Side-chain substitutions in a minibinder for a bacterial class I methyltransferase

The target was a bacterial class I SAM-dependent methyltransferase, from a family of enzymes that transfer methyl groups from S-adenosylmethionine.

Target sequence: MSDYDAVARYYDADHSDFADDLPFYRELARRTGGRVLEAMCGSGRLLVPLAEAGFRLTGIDSSPMMIERARSRIAAAGLGERIALHYGDVRREIPPGRHRLAIVALNSFMHLTSVADQLAALERIHRALEPDGLLAIDVFNPHARSLADSHGELALDRTFRLEDGTRVQKFVAQRANLAEQLNHVTFIYDEIDGADQVHRTTQCMILRWFYRYEIEHLMERAGFAVEAIYGSYDLDPFRGDSDIMLTVAQRRLRRRHRL

The site was rich in arginine. It took in a loop running from R92 to R98, the neighboring strand residues I60, H86 and Y87, a helix bearing R124 and R127, a loop with E130 and P131, and the stretch from R251 to R256 near the C terminus. The binder was a 93-residue miniprotein that faced this surface with its β-strands and first helix.

Starting binder sequence: MKKEIVYKRLDYPDGTIAIYLVRKLGGGRVSYVELMMNKEGDADFSRIPMKLSWVEEWIEEDPELKEISEDEFRRVLYENVGDDPELVREVLR

Computed backbone of the complex, before any changes:
């Protein structure tokens, strides 16, 4: 079994039970009433339950392993006619269509570490939306003090079980570059077998966090009008102590005479 | 998609019109042009290389997306943004 397959399995097991955001996205999809796009959709955690709720969806992701897992999940649920799944990079291409809602969920936008990449992805999403279509972006709220106190210490994050019952301990080390707004994250997954042997898989990534006014300016620069910024999936206003920063913005056509 | 160039039109209930020019580039790719124009004179133009298979999937599945002639494409273009010849040239490039 390759390390790439193991990481995808751990990611799914770690996040497969997370459903706190589902009622929010279901209500937003009901409000917009049309086809839903999930950019950077991973293995289909949101795609499948939203399709089961009756929506038509397009998913795009650049990870071959996550796409393969999404295809299997969609096929197992019999949802192939409701979900159009695409292997692709949202910075370069997005399937055409008439989407009324676009979703970038669970910190996925943070993988776009440069402004150029962020704007490229937003331009593609902008073109995939109908006039006045909505975009929702879900990222964590950057608590600057907590980021500044991150010195690379290894901490137990959580324990979970794989589908076959194997226990996994997930450890996290974080080292933040405050000037660049880059968090160098190391995930360590220790798979513990029945003979007390440990198989360790390490995944390193760099995530870019966003401040509130920064994301607002980024949206406006990309041709979106910010409707709201929430601090919870229950529509609480964003505050300094909020855990998430959930931005809802509307596609605007550019005025020719103001360019 | 048998034709080298396909022209499409989509009308939205609020009076916004989208017109499309899709041109084969070879190698399983197309040039995908979208011009979306509302009644207030706002317009969005883009040209993106795209996978032919993705465009074919969309073209065949959307009943609201109507094929139009080159003449109708040009008529709509000039009627809505003809006062901007630079934009017209970019759309038709």
């Amino acid at each position: 079994m390759s390390d790439y397959d193991a990481v995808a399995r751990y990611y799914d097991a770690d996040h497969s039970d997370f459903a706190d955001d589902l009622p929010f996205y279901r209500e937003l999809a009901r409000r917009t009433g049309g086809r839903v796009l999930e950019a950077m959709c991973g293995s289909g955690r949101l795609l499948v339950p939203l399709a089961e709720a009756g929506f038509r969806l397009t998913g795009i992701d650049s990870s071959p392993m996550m796409i393969e897992r999404a295809r299997s999940r969609i096929a197992a649920a019999g949802l192939g006619e409701r979900i159009a799944l695409h292997y692709g990079d949202v910075r370069r291409e997005i399937p055409p269509g008439r989407h009324r809602l676009a979703i970038v969920a669970l910190n996925s936008f943070m993988h776009l570490t440069s402004v150029a990449d962020q704007l490229a992805a937003l331009e593609r999403i902008h073109r995939a939306l109908e006039p006045d279509g909505l975009l929702a972006i879900d990222v964590f709220n950057p608590h600057a003090r907590s980021l500044a106190d991150s010195h690379g210490e290894l901490a137990l994050d959580r324990t979970f079980r794989l589908e076959d019952g194997t226990r996994v301990q997930k450890f996290v080390a974080q080292r933040a570059n405050l000037a660049e707004q880059l968090n160098h994250v190391t995930f360590i997954y220790d798979e513990i077998d029945g003979a007390d042997q440990v198989h360790r898989t390490t995944q390193c990534m760099i995530l870019r966090w966003f401040y509130r006014y920064e994301i607002e300016h980024l949206m406006e620069r990309a041709g979106f009008a910010v409707e709201a910024i929430y601090g919870s999936y229950d529509l609480d206003p964003f505050r300094g102590d909020s855990d998430i920063m959930l931005t809802v913005a509307q596609r605007r056509l550019r005025r020719r005479h103001r360019l | 998609m048998k034709k080298e160039i396909v022209y499409k039109r989509l009308d939205y209930p609020d009076g916004t019109i989208a017109i499309y020019l899709v041109r084969k580039l070879g190698g399983g790719r197309v040039s995908y042009v979208e011009l979306m124009m509302n009644k207030e004179g706002d317009a969005d133009f883009s040209r993106i290389p795209m996978k032919l298979s993705w465009v074919e999937e969309w073209i065949e599945e959307d009943p609201e997306l109507k094929e139009i002639s080159e003449d109708e494409f040009r008529r709509v273009l000039y009627e809505n943004v003809g006062d901007d010849p630079e934009l017209v040239r970019e759309v038709l490039r």

All structures and binding effects here are computed estimates that only experiments could confirm. Each design carried one substitution in the binder and was compared with the parent, meaning the best design up to that point.

The first design changed K to P at position 51, and the modelled interface improved. In the binder's fourth strand, K51 had formed a salt bridge with target E93 and a hydrogen bond to the backbone of Y87. Proline gave up both and only grazed E93, while binder V55 gained contact with target P96 and binder E64 lost its packing against R98. Its rigid ring may have steadied the backbone leading into the first helix. This design became the parent.

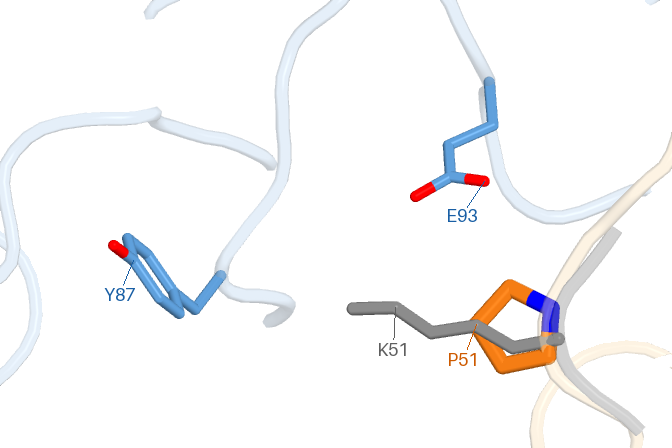
K to P at binder position 51 near target Y87 and E93, with the old side chain in gray, the new one in orange and target residues in blue. Throughout, dashed lines are the polar contacts of just the one model drawn; the text goes by what most predictions agree on, which may be fewer bonds.

Changing E to Q at position 57 was predicted to be neutral. Neither side chain at this position in the first helix made lasting contact with the target, which probably explains why the charge could be removed with little effect. The parent was retained.

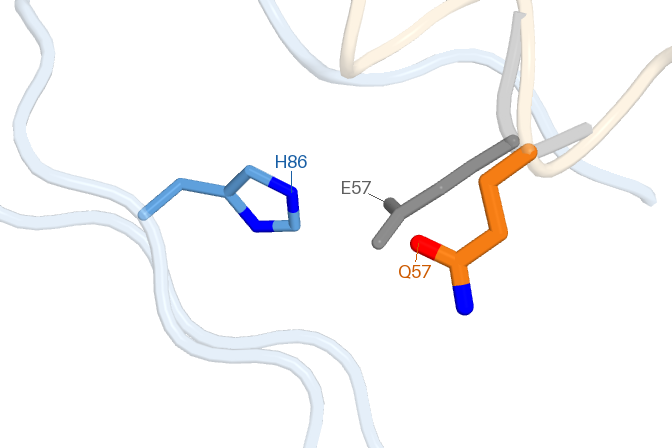
E to Q at binder position 57, shown with target H86.

With Y to F at position 12, the binder was predicted to bind more weakly. Both rings lay against target E130 and P131 from the first strand, and binder W54 even gained contact with Y87. The contacts did not explain the decline, though the tyrosine hydroxyl may suit these polar surroundings. Tyrosine stayed.

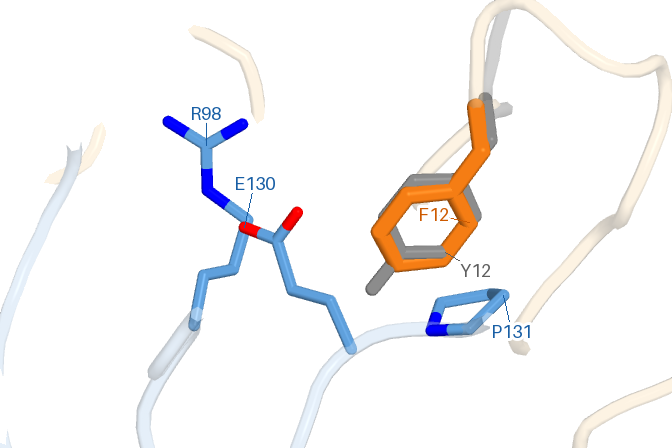
Y to F at binder position 12, beside target R98, E130 and P131.

Y to R at position 12 was strongly disfavored by the calculation. Arginine kept the contact with target P131 and formed salt bridges with E130 and D132, but it also brought positive charge close to R98 and R100. Repulsion and the loss of the aromatic ring plausibly outweighed the new pairings, and the substitution was dropped.

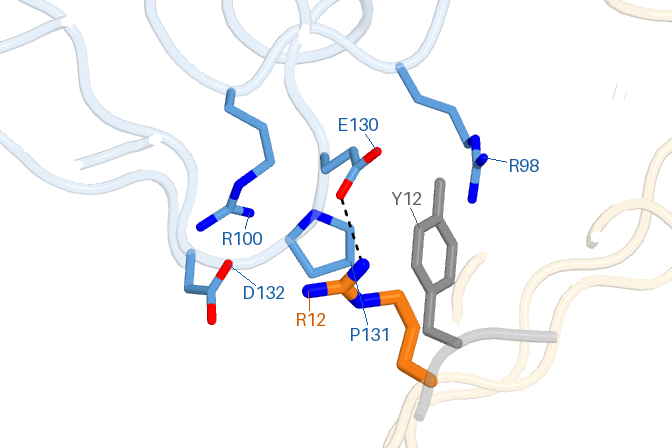
Y to R at binder position 12, among target R98, R100, E130, P131 and D132.

The next design replaced E with Q at position 34 and was expected to enhance affinity greatly. This third-strand glutamate had paired with target R251 in the starting design, but in the parent it only brushed R251 and R127. Glutamine formed a hydrogen bond to the backbone of R127. An amide can donate to a backbone carbonyl whereas a carboxylate cannot, so the gain may have come from trading a poorly paired charge for a well-placed neutral donor. Elsewhere, binder E64 went from a salt bridge with R98 to simple contact. The design, now carrying P51 and Q34, became the parent.

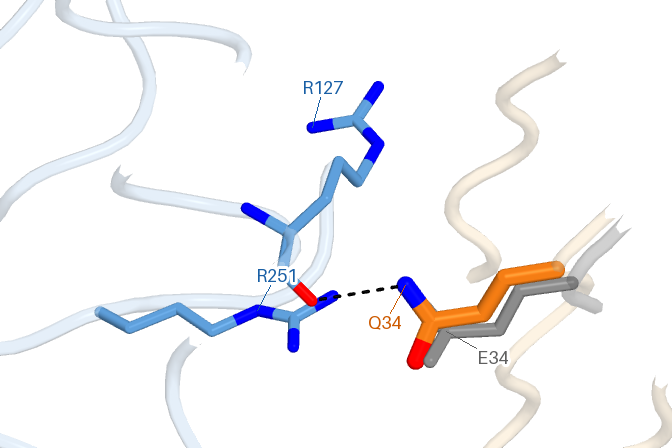
E to Q at binder position 34, next to target R127 and R251.

Y to F at position 32 left predicted binding essentially unchanged. Either ring rested on target P96 from the third strand, and binder I48 picked up a contact with E93. The ring appeared to be sufficient here without its hydroxyl. With no clear gain, the parent was kept.

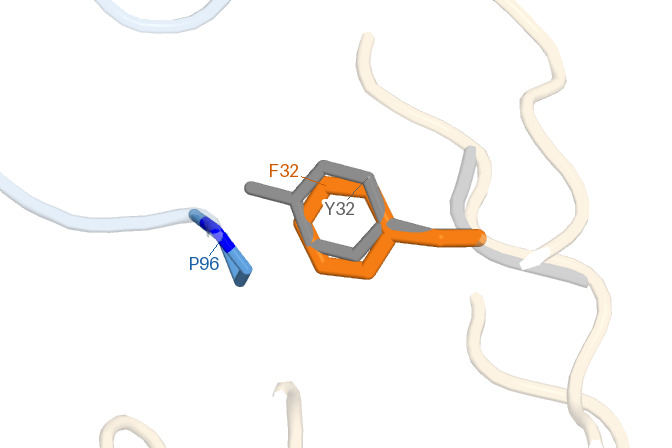
Y to F at binder position 32, against target P96.

On changing D to Y at position 44, the modelled interface deteriorated sharply. From the fourth strand, D44 had formed salt bridges with target R251 and R254, made a hydrogen bond to the R254 backbone and touched R127 and L253. The tyrosine variant could not be placed reliably on the target, so its contacts were unknown. A bulky neutral ring was probably a poor substitute for a small acid among these arginines, and it was not adopted.

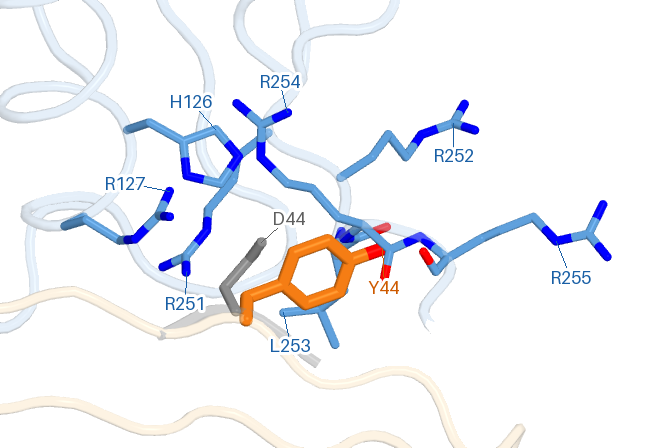
D to Y at binder position 44, with the variant overlaid on the parent's pose, near target H126, R127 and R251 to R255.

S to D at position 46 was predicted to be deleterious. Serine, further along the fourth strand, had lain against target R127. Aspartate kept that contact and added a salt bridge with R124, while binder W54 lost contact with G88. The new pairing may not have repaid the cost of stripping water from a carboxylate, and aspartate is also a poor strand former. Serine was retained.

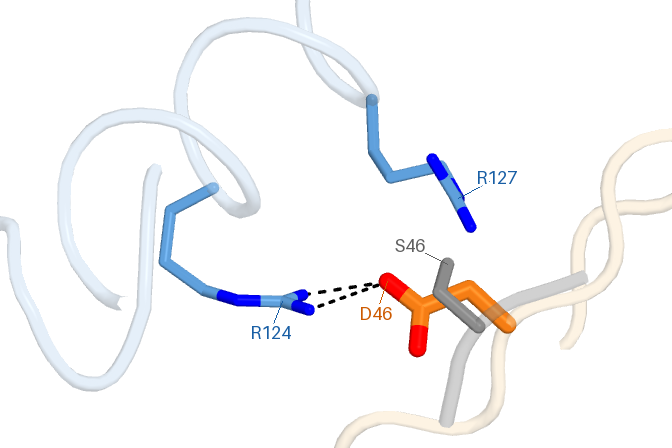
S to D at binder position 46, with target R124 and R127.

The calculation disfavored I to L at position 48. Both side chains met target R124, but the salt bridge between binder R29 and target E93 disappeared in the variant. Isoleucine's β-branched shape suits a strand, and it may have held this part of the sheet in a better position. The parent was unchanged.

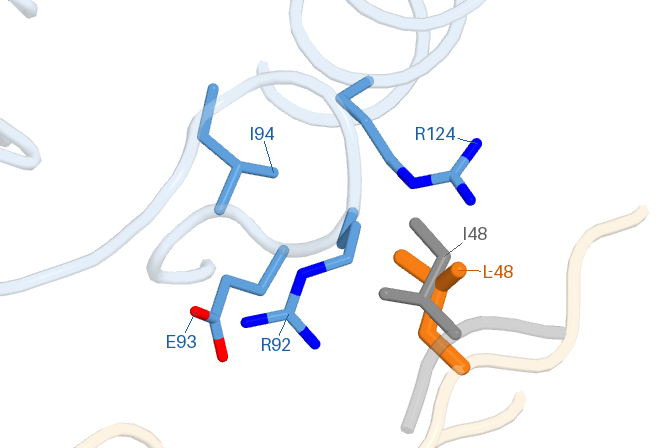
I to L at binder position 48, near target R92, E93, I94 and R124.

D to S at position 44 was expected to reduce affinity substantially. Serine made a hydrogen bond to target R251 but lost the aspartate's salt bridges and its bond to the R254 backbone, and binder I48 came away from R124. Since small and large neutral residues both fared badly, the carboxylate itself seemed to be what mattered. D44 stayed.

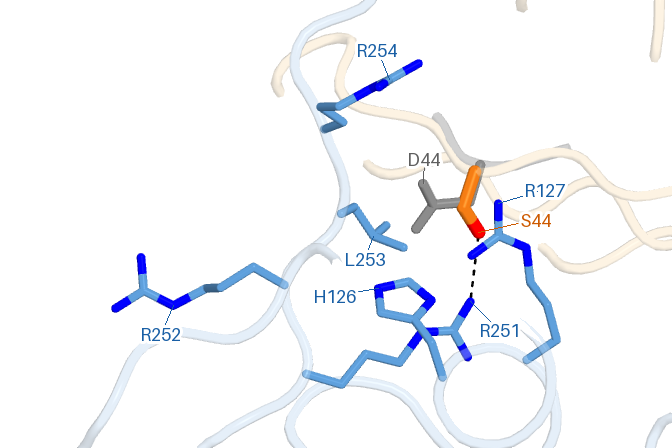
D to S at binder position 44, surrounded by target H126, R127 and R251 to R254.

A design with Q to D at position 34 was predicted to bind more weakly. Aspartate formed a salt bridge with target R127 in place of glutamine's hydrogen bond to that residue's backbone. As with the original glutamate, an acid appeared less useful here than a neutral donor, despite the arginines nearby. Q34 was kept.

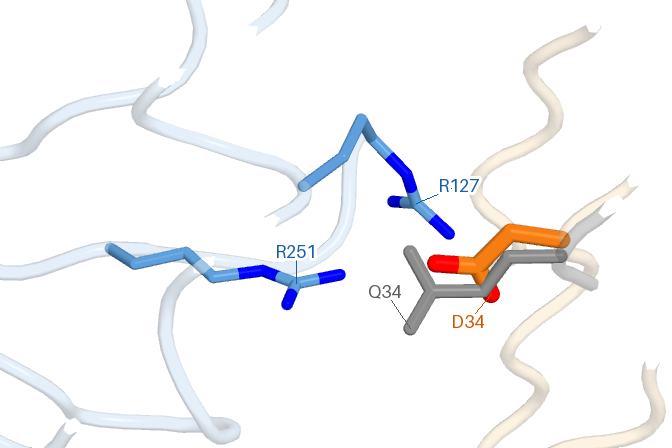
Q to D at binder position 34, facing target R127 and R251.

N to Q at position 80 made no appreciable difference in the calculation. In the second helix, N80 had used its backbone to hydrogen-bond with target R256, whereas Q80 made only glancing contact. That peripheral bond apparently contributed little, and the parent was retained.

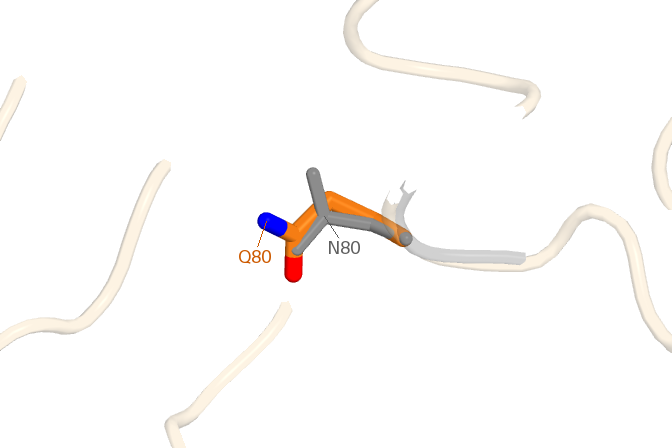
N to Q at binder position 80, with no target residue close enough to be drawn.

Replacing W with A at position 54 was predicted to be highly deleterious. Projecting from the first helix, the tryptophan had covered target I60, H86, Y87, G88, E93, I94 and P95. Alanine scarcely reached H86 and P95, and the salt bridge from binder R29 to E93 was also lost. A methyl group presumably left bare most of the patch that the indole had buried. The substitution was discarded.

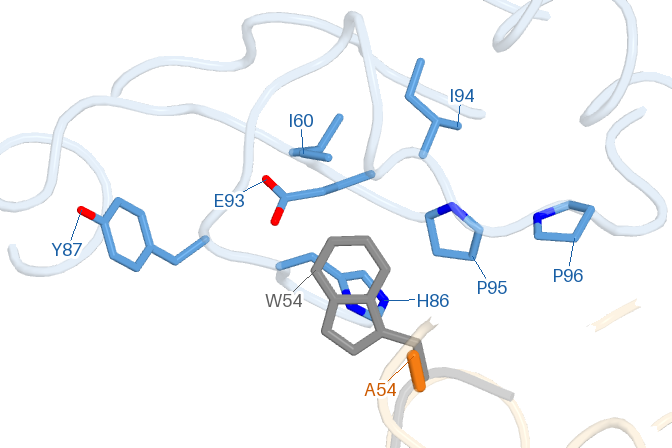
W to A at binder position 54, with target I60, H86, Y87 and E93 to P96.

The modelled interface deteriorated with R to H at position 29. Arginine had reached from the third strand to form a salt bridge with target E93, while the shorter, mostly uncharged histidine made no persistent contact. Binder W54 also shifted from I94 and P95 toward P96, and I48 gained contact with I94. The lost bridge and the displaced tryptophan may both have contributed, and R29 stayed.

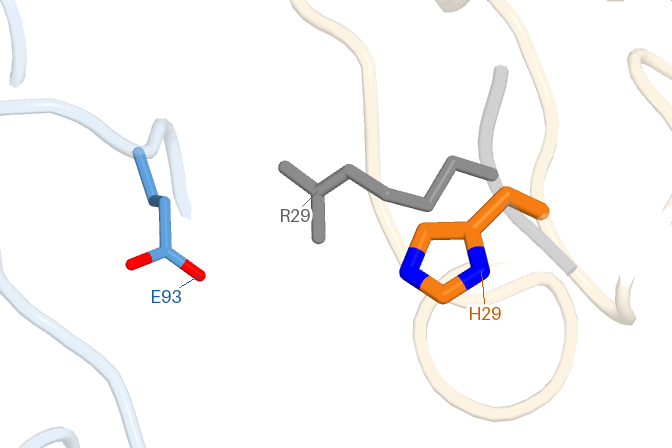
R to H at binder position 29, opposite target E93.

Q to R at position 34 was expected to reduce affinity markedly. Arginine preserved the hydrogen bond to the target R127 backbone but placed a positive charge near R251. Around it, binder M36 lost contact with R251, D42 with R254 and D44 with R127. A donor alone was apparently not enough when it came with extra bulk and a repelling charge. Glutamine was retained.

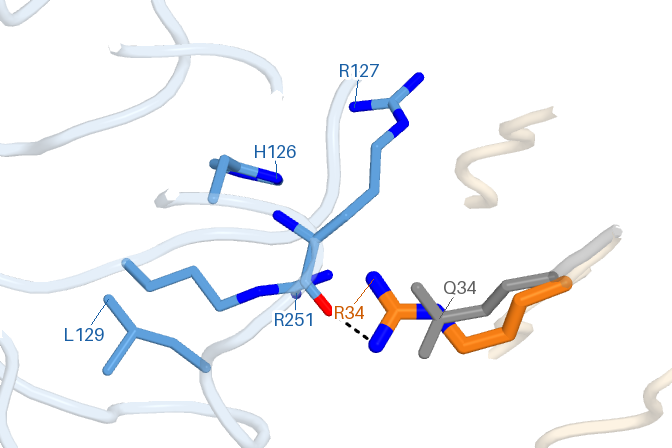
Q to R at binder position 34, near target H126, R127, L129 and R251.

With P to E at position 51, the design was predicted to bind much more weakly. Proline's light touch on target E93 was lost, and glutamate found no stable partner. Because lysine had also done worse than proline despite pairing with E93, backbone restraint was a plausible common explanation, perhaps compounded here by putting an acid near E93. P51 was kept.

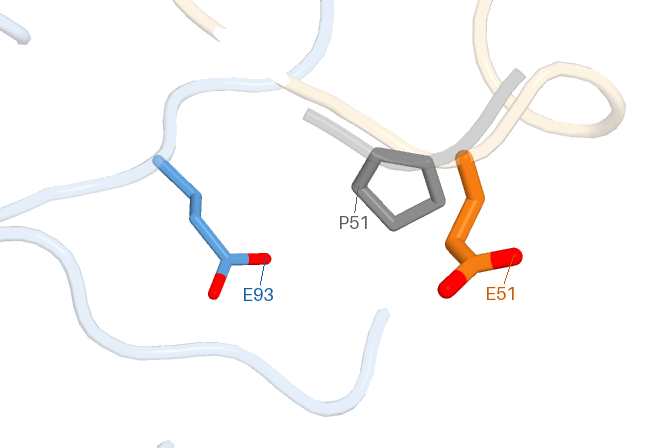
P to E at binder position 51, shown with target E93.

A to D at position 43 was predicted to be roughly neutral. Both residues joined the fourth strand to target R254 through a backbone-to-backbone hydrogen bond and lay against R256. Aspartate added a salt bridge with R256, but the neighboring binder D44 lost its bond to the R254 backbone and its packing with L253 and R254. The gain and losses may have cancelled, and the parent was retained.

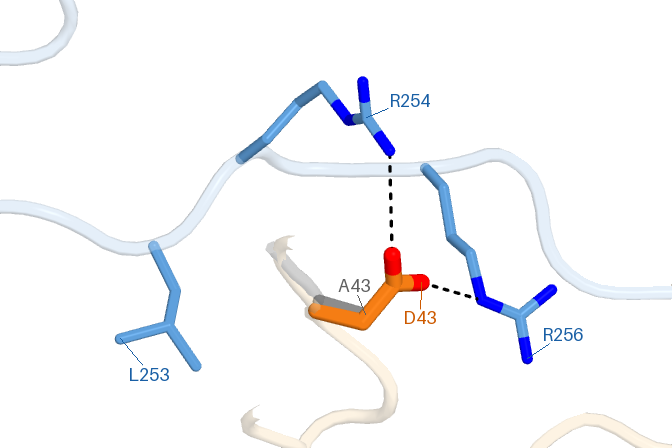
A to D at binder position 43, alongside target L253, R254 and R256.

The best design overall combined K to P at position 51 with E to Q at position 34. It was predicted to bind much more tightly than the starting design, and its interface was modelled with confidence.

Final binder sequence: MKKEIVYKRLDYPDGTIAIYLVRKLGGGRVSYVQLMMNKEGDADFSRIPMPLSWVEEWIEEDPELKEISEDEFRRVLYENVGDDPELVREVLR

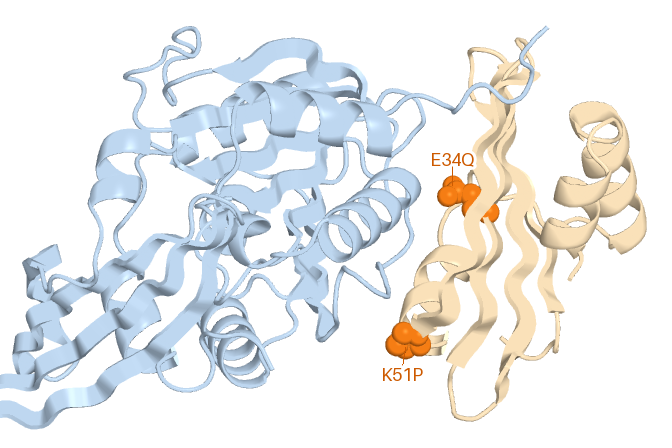
The final complex, with the target in pale blue, the binder in pale orange and the side chains that differ from the start as orange spheres.

For this target, the predictions favored a binder with a large aromatic at position 54 to cover the patch around target H86 and P95, a small acid at 44 between R251 and R254, and a neutral amide at 34 to bond with the R127 backbone. Proline was preferred at binder position 51, probably for its backbone shape. In supporting roles, the calculation favored arginine at 29 to reach target E93, tyrosine at 12 against P131, serine at 46 and isoleucine at 48. Position 32 accepted either aromatic ring tried, and positions 43, 57 and 80 tolerated their substitutions.

The predictions argued against shrinking W54, neutralizing D44, placing an acid at 51 or introducing arginine at 12 or 34, close to the target's own arginines. They also gave no support to adding acids merely because the site was basic, since new salt bridges from binder positions 34, 43 and 46 brought no predicted gain.